# Binding a mixed surface on a DsbA oxidoreductase

The chosen site on this Halococcus DsbA oxidoreductase posed a problem of mixed chemistry. Nonpolar helical surfaces lay among charged side chains and beside a strand with backbone groups available for hydrogen bonding. A binder had to cover the nonpolar surface without stranding the polar groups.

Target sequence: MTEYVDYSCPHCRDYALNTFPQIRREFVASGAVRYVHHDFPIPVNDWSRPAANAAREVQRLGGDQAMFAYTVALFRRQDDFSHGLFKDLAAELNANIDGEKVRQAAKTGAYCKLLNAEAKQASDRGVSATPTVYVNEEKLEAPSANSLIDAIEKAQ

Starting sequence of the 87-residue minibinder: GLSPEEKERLREAEAAFEAIEKEVEALYAAKDYDAMLDILDEAIEKYPIVRLKFLLLKATLLFKGGLVIDTLKPGETIEQRERRRRR

A model of the two together, with the target as the first chain:
Amino acid sequence: MTEYVDYSCPHCRDYALNTFPQIRREFVASGAVRYVHHDFPIPVNDWSRPAANAAREVQRLGGDQAMFAYTVALFRRQDDFSHGLFKDLAAELNANIDGEKVRQAAKTGAYCKLLNAEAKQASDRGVSATPTVYVNEEKLEAPSANSLIDAIEKAQ
Amino acid sequence: GLSPEEKERLREAEAAFEAIEKEVEALYAAKDYDAMLDILDEAIEKYPIVRLKFLLLKATLLFKGGLVIDTLKPGETIEQRERRRRR
């Protein structure tokens, strides 16, 4: 399953906090599941790219698990984005994560080449909205939990 | 300087995290994944002081359950990522 994400997008927030948790139980019950995360800052606003850079720095410092938890924390605080918030959430997540490095990555765009490459790949595939989700080859834009469950069941 | 009320809230949150961590790890081992996730999701809403610790615990258990998150790695070309995906 593949998802294209902008951290400032309200529909991405709803997907991460409400839709994805509903299907997550089926993933755990079925065993190993490959989930592909793509950053696709449209951007929705001026915080889209800084948030994506912050999340990638969390991934570097704390691994994929830390990045996954950080994205949920970001979506819960989507209305409060600031460089200070990016720092504070990272430090609260894990004491071994240097929140100042996360703040600097957001401020400087430390991952801009990586994010540009992902955005180009997405645009070349015809992705133009977030969230866009693929279940195998089936494209879903801003799916409901029911439509996503139906697509997953068909793909089995 | 924490107030008595603040110290009690911190103590309660830390105790809750430790107890719930043991419980969800036991539920994971017993393969009761629905109960595990229900308890974690409730804890995330109930305990703001340790919320991010619960979020990280939840991610850790999902990855143990076989969730794999794949992203373009720093310095990795798109072609290199696609070759890695096929394995």
């Amino acid at each position: 399953m593949t998802e294209y994400v902008d951290y400032s997008c309200p529909h991405c927030r709803d997907y991460a906090l409400n839709t994805f948790p509903q299907i997550r139980r089926e993933f755990v019950a079925s065993g190993a599941v490959r989930y592909v995360h793509h950053d696709f800052p449209i951007p929705v606003n001026d915080w889209s790219r800084p948030a994506a850079n912050a999340a990638r720095e969390v991934q570097r410092l704390g691994g994929d698990q830390a990045m996954f938890a950080y994205t949920v924390a970001l979506f819960r605080r989507q209305d409060d984005f600031s460089h200070g918030l990016f720092k504070d959430l990272a430090a609260e997540l894990n004491a071994n994560i240097d929140g100042e490095k996360v703040r600097q990555a957001a401020k400087t765009g430390a991952y801009c080449k990586l994010l540009n490459a992902e955005a180009k790949q997405a645009s070349d595939r015809g992705v133009s909205a977030t969230p866009t989700v693929y279940v195998n080859e089936e494209k879903l834009e801003a799916p409901s939990a029911n439509s996503l469950i139906d697509a997953i069941e068909k793909a089995q | 300087g924490l107030s008595p009320e603040e110290k009690e809230r911190l103590r309660e949150a830390e105790a809750a995290f430790e107890a719930i961590e043991k419980e969800v790890e036991a539920l994971y081992a017993a393969k009761d994944y629905d109960a595990m996730l229900d308890i974690l999701d409730e804890a995330i809403e109930k305990y703001p002081i340790v919320r991010l610790k619960f979020l990280l615990l939840k991610a850790t258990l999902l990855f143990k359950g076989g969730l794999v998150i794949d992203t373009l790695k720093p310095g990795e070309t798109i072609e290199q990522r696609e070759r890695r995906r096929r394995r």

At the outset, binder helix 2 faced target arginines R24, R25 and R76, while helix 3 lay across target F68, A69 and A73. A short binder strand paired with target V33 to H37, followed by a loop and helix 4.

All structures here were computed, and every verdict on binding came from a prediction about the interface, with nothing measured. Each step made one or more replacements in the binder and was compared with the baseline, the leading design at that point.

## The approach to the strand and the charged rim

The first step, G66E, was predicted to destabilize the complex severely. Binder G66, in the loop before the strand, had only grazed target G31, A32 and V33, and with glutamate no reliable bound arrangement emerged. The loop may have needed a backbone conformation that suits glycine, or lacked room for a charged side chain.

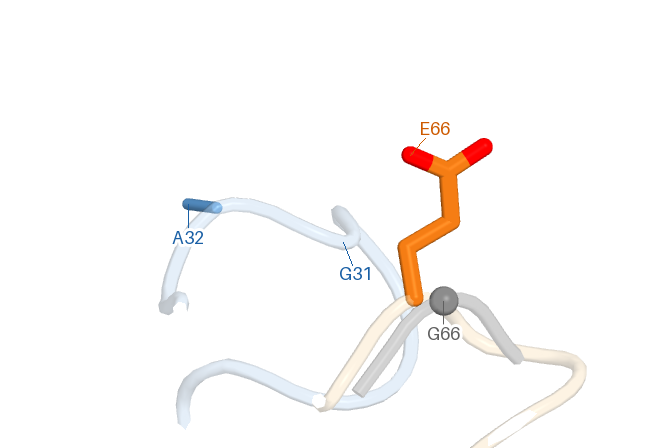
G66E near target G31 and A32, with the old side chain gray, the new one orange and target residues blue, as in all the close-ups. Here and below, any dashes link polar atoms that lie close in one sampled model; the text counts only contacts that most of the models share.

E45G, in helix 2, was computed to be unfavorable. Binder E45 had formed a salt bridge with target R76, whereas glycine made no persistent contact. The acid probably helped offset binder R51, which also lay near R76, although glycine could have weakened the helix as well.

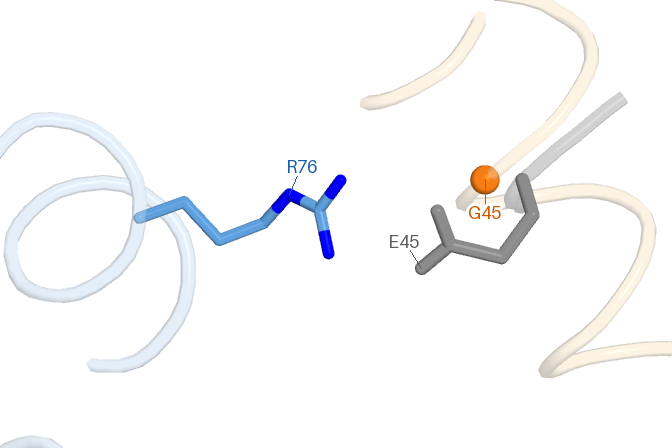
E45G beside target R76.

## Helix 3 and the start of the strand

The replacement F63M was predicted to be beneficial. In helix 3, phenylalanine had rested against target D64, Q65 and F68, and methionine retained D64 and Q65. Elsewhere, binder A59 reached target A69 and binder R81 formed a salt bridge with target E118, while binder L62 lost target F68. A flexible side chain perhaps let the helix settle better than a rigid ring did. M63 entered the baseline.

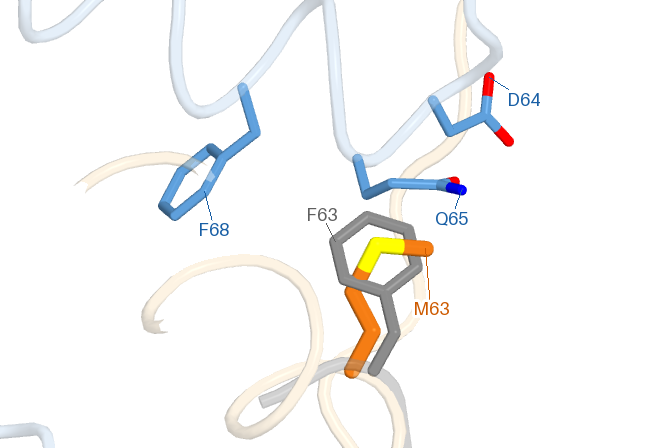
F63M with target D64, Q65 and F68.

The next step, G65W/V68Q, was predicted to stabilize the complex. At the end of helix 3, glycine had only brushed target V28 and G31, whereas tryptophan lay against V28. In the strand, glutamine kept valine's contact with target R34 and its backbone hydrogen bonding to target Y35. Added nonpolar burial by tryptophan was a plausible explanation, but neither replacement was tested alone. Both were carried forward.

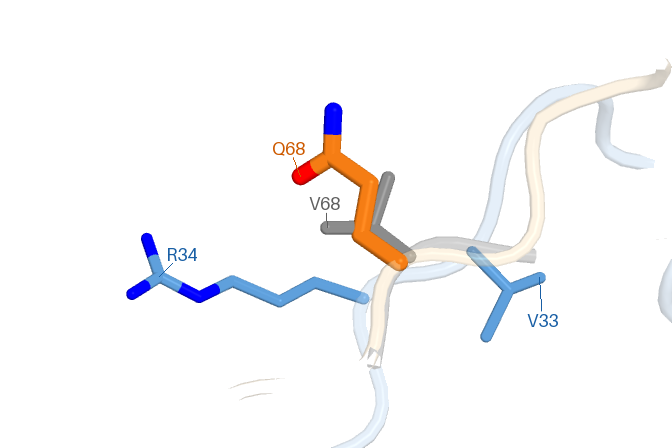
V68Q with target V33 and R34.

L52M was predicted to be neutral. Like leucine, methionine at this helix 3 position touched target A73, L89, E92 and L93, suggesting that the patch accepted either nonpolar chain. Among other small shifts, the salt bridge to target R25 passed from binder D34 to D41. The baseline kept L52.

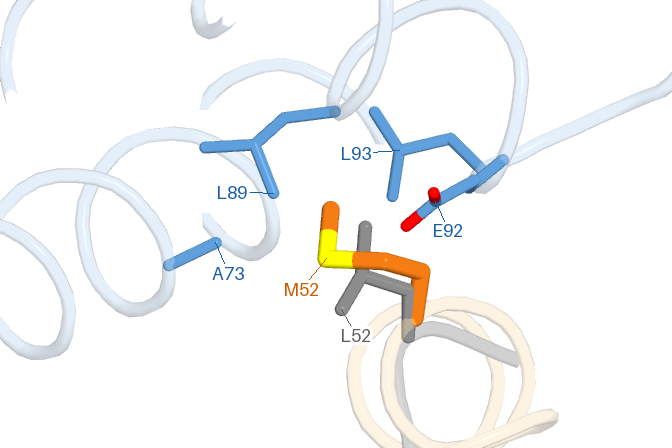
L52M among target A73, L89, E92 and L93.

Further along helix 3, A59I was computed to be strongly unfavorable. Isoleucine met the same target residues as alanine, Q65, F68 and A69, but binder L56 lost target L93 and N94, and binder M63 lost target D64. The larger, branched side chain probably wedged the helices apart, so A59 stayed.

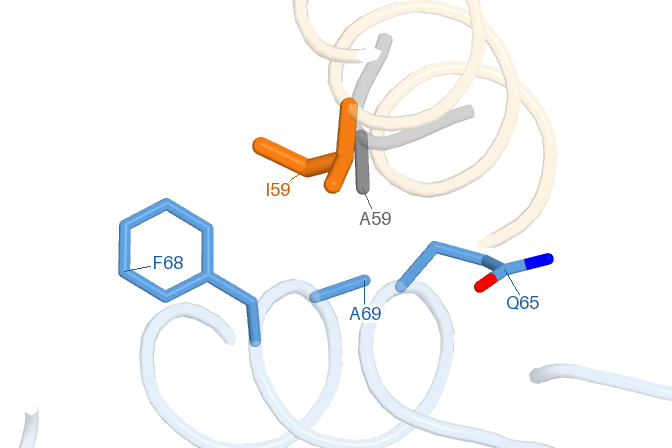
A59I against target Q65, F68 and A69.

## The strand and its flanking residues

Together, W65I/L72Y were predicted to be harmful. Isoleucine maintained the contact with target V28. In the loop after the strand, binder L72 had touched target L114 and E118 and formed a backbone hydrogen bond to target R56. Tyrosine reached additional target residues, H38, A117 and Q121, but that hydrogen bond disappeared. Wider contact was evidently no guarantee of improvement, though this step could not apportion the cost between the replacements. Neither was retained.

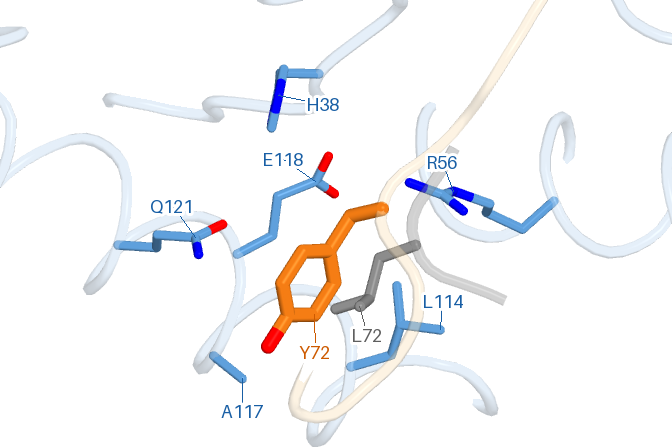
L72Y with target H38, R56, L114, A117, E118 and Q121.

In the strand itself, D70F was predicted to be helpful. Aspartate had formed a salt bridge with target R34. Phenylalanine gave this up, lay against both R34 and target V36, and preserved the backbone hydrogen bonds to target Y35 and H37. Binder G66 also gained backbone pairing with target V33. Covering valine and the hydrocarbon part of arginine was apparently worth more than the ion pair, and F70 joined the baseline.

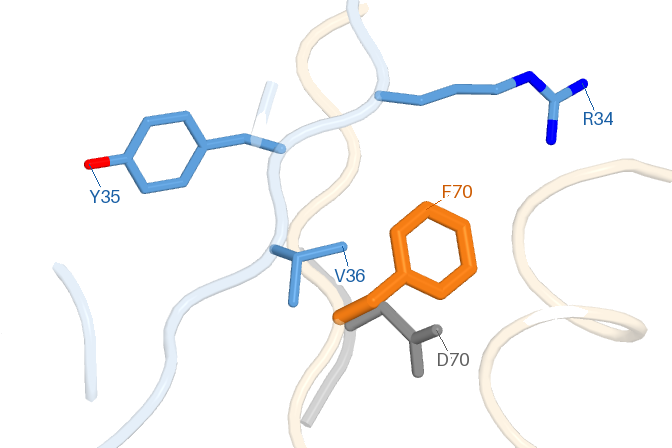
D70F beside target R34, Y35 and V36.

A large destabilization was predicted for T71I, just beyond the strand. Binder T71 had nestled against target H37, R56 and M67 while hydrogen-bonding to target Q59. Isoleucine lost R56, gained target D64 and bonded to Q59 through its backbone. Both residues are beta-branched, so the loss of the hydroxyl or the added bulk was the likely cause. Threonine remained.

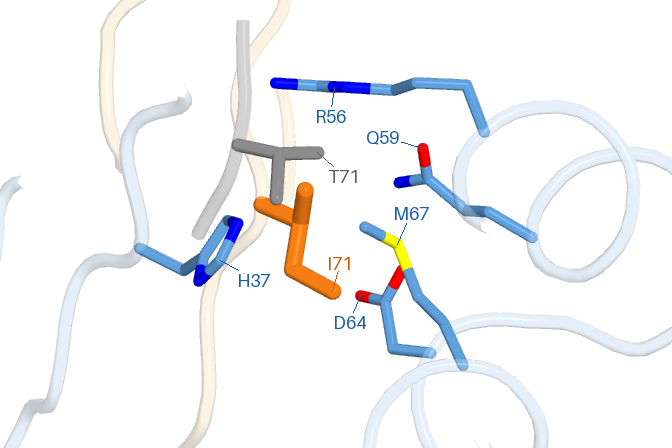
T71I among target H37, R56, Q59, D64 and M67.

## Helix 4 and the loop before it

R86N, near the end of helix 4, was predicted to be highly deleterious. Binder R86 had made only marginal contact with target R34, yet the asparagine variant could not be placed on the target with confidence. The contacts did not explain this result, and R86 was kept.

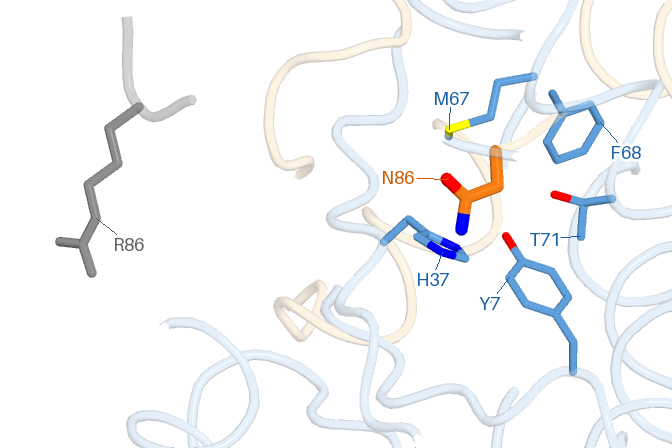
R86N laid onto the earlier design's pose, with target Y7, H37, M67, F68 and T71 drawn.

For I78F, also in helix 4, the computed effect was favorable. Isoleucine had touched only target Q121, whereas phenylalanine extended to target H38, A117 and E118 as well. The broad ring seemed to cover a surface that the shorter side chain had left open. F78 became part of the baseline.

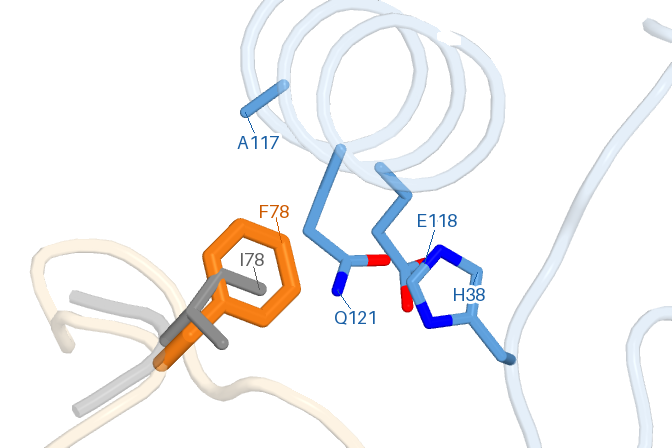
I78F with target H38, A117, E118 and Q121.

L72Y, now made alone on the baseline containing F70 and F78, was predicted to be very harmful. Tyrosine kept the backbone hydrogen bond to target R56 and the contact with target E118, but lost target L114. Meanwhile, binder F78 lost target H38, A117 and E118, the patch that tyrosine had covered in the earlier paired step. The two rings may have competed for space, although the earlier decline without F78 left open that tyrosine was simply a poor fit. L72 stayed.

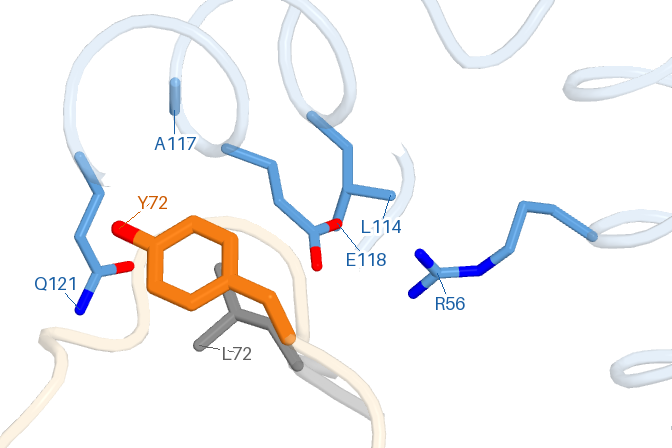
L72Y with target R56, L114, A117, E118 and Q121.

The neighboring replacement K73A was predicted to destabilize the complex greatly. Lysine had scarcely reached target L114, and alanine had no lasting contact. However, binder L72 lost its hold on target R56, L114 and E118 and moved toward target V36. This suggested that K73 helped position the loop, and it was retained.

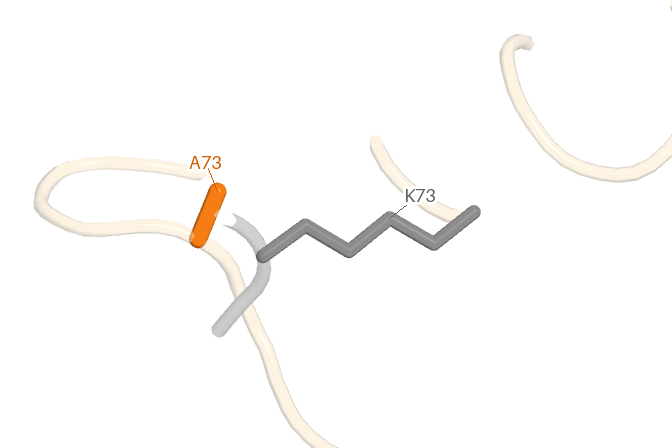
K73A, with no target residue close enough to be drawn.

T71P was computed to be very unfavorable. Threonine's contacts with target H37, R56, Q59 and M67 gave way to a model with no dependable binding geometry. Proline lacks both the hydroxyl and the backbone NH, and it restricts the chain. As with isoleucine, the result was consistent with a need for a small polar side chain, so the baseline was unchanged.

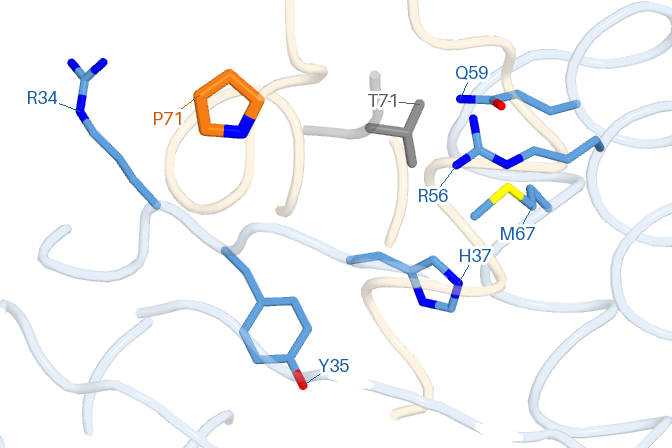
T71P laid onto the earlier design's pose, with target R34, Y35, H37, R56, Q59 and M67.

The prediction for L72K was strongly deleterious. Leucine had rested on target L114 and E118 with its backbone bonded to target R56, but the lysine variant had no trustworthy docked position. Although lysine might in principle have paired with E118, it would also have brought positive charge near R56. Together with the tyrosine results, this pointed to a preference for a compact nonpolar side chain. Leucine was kept.

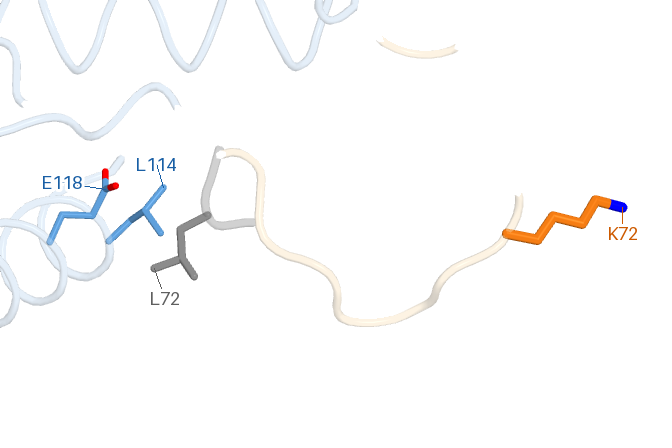
L72K laid onto the earlier design's pose, with target L114 and E118.

## What the target asked of a binder

The best design overall carried F63M/G65W/V68Q/D70F/I78F. It was predicted to form a far more stable complex than the starting design, with a confidently modelled interface.

Final sequence: GLSPEEKERLREAEAAFEAIEKEVEALYAAKDYDAMLDILDEAIEKYPIVRLKFLLLKATLLMKWGLQIFTLKPGETFEQRERRRRR

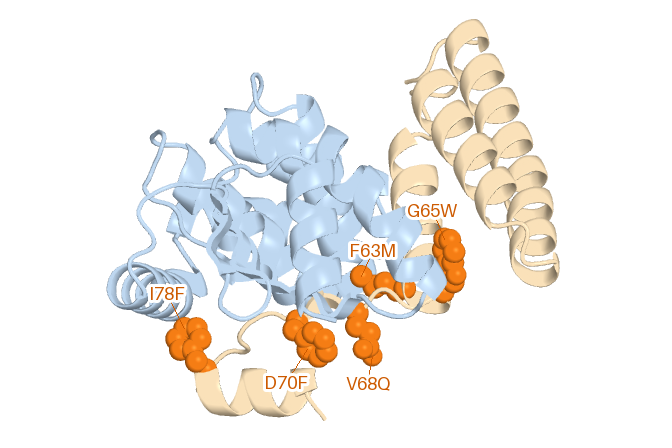
The whole final complex, with the target pale blue, the binder pale orange and side chains that differ from the start as orange spheres.

Along binder helix 3, the predictions favored nonpolar side chains matched to the available space: leucine or methionine at 52, a small alanine at 59 facing target F68, and methionine at 63. Tryptophan at 65, over target V28 and A29, was favored in combination with glutamine at 68. On helix 2, an acid at 45 suited target R76.

The modelled interface also rested on backbone pairing with target V33, Y35 and H37. Around it, the predictions favored aromatic rings at binder 70, over target R34 and V36, and at binder 78, over target H38, A117, E118 and Q121. The intervening loop fared best with threonine at 71 bonded to target Q59 and leucine at 72 against target L114.

The predictions argued against added bulk at binder 59, isoleucine or proline at 71, and tyrosine or lysine at 72. They also favored preserving binder G66, K73 and R86, whose slight contact with the target did not make them safe to replace.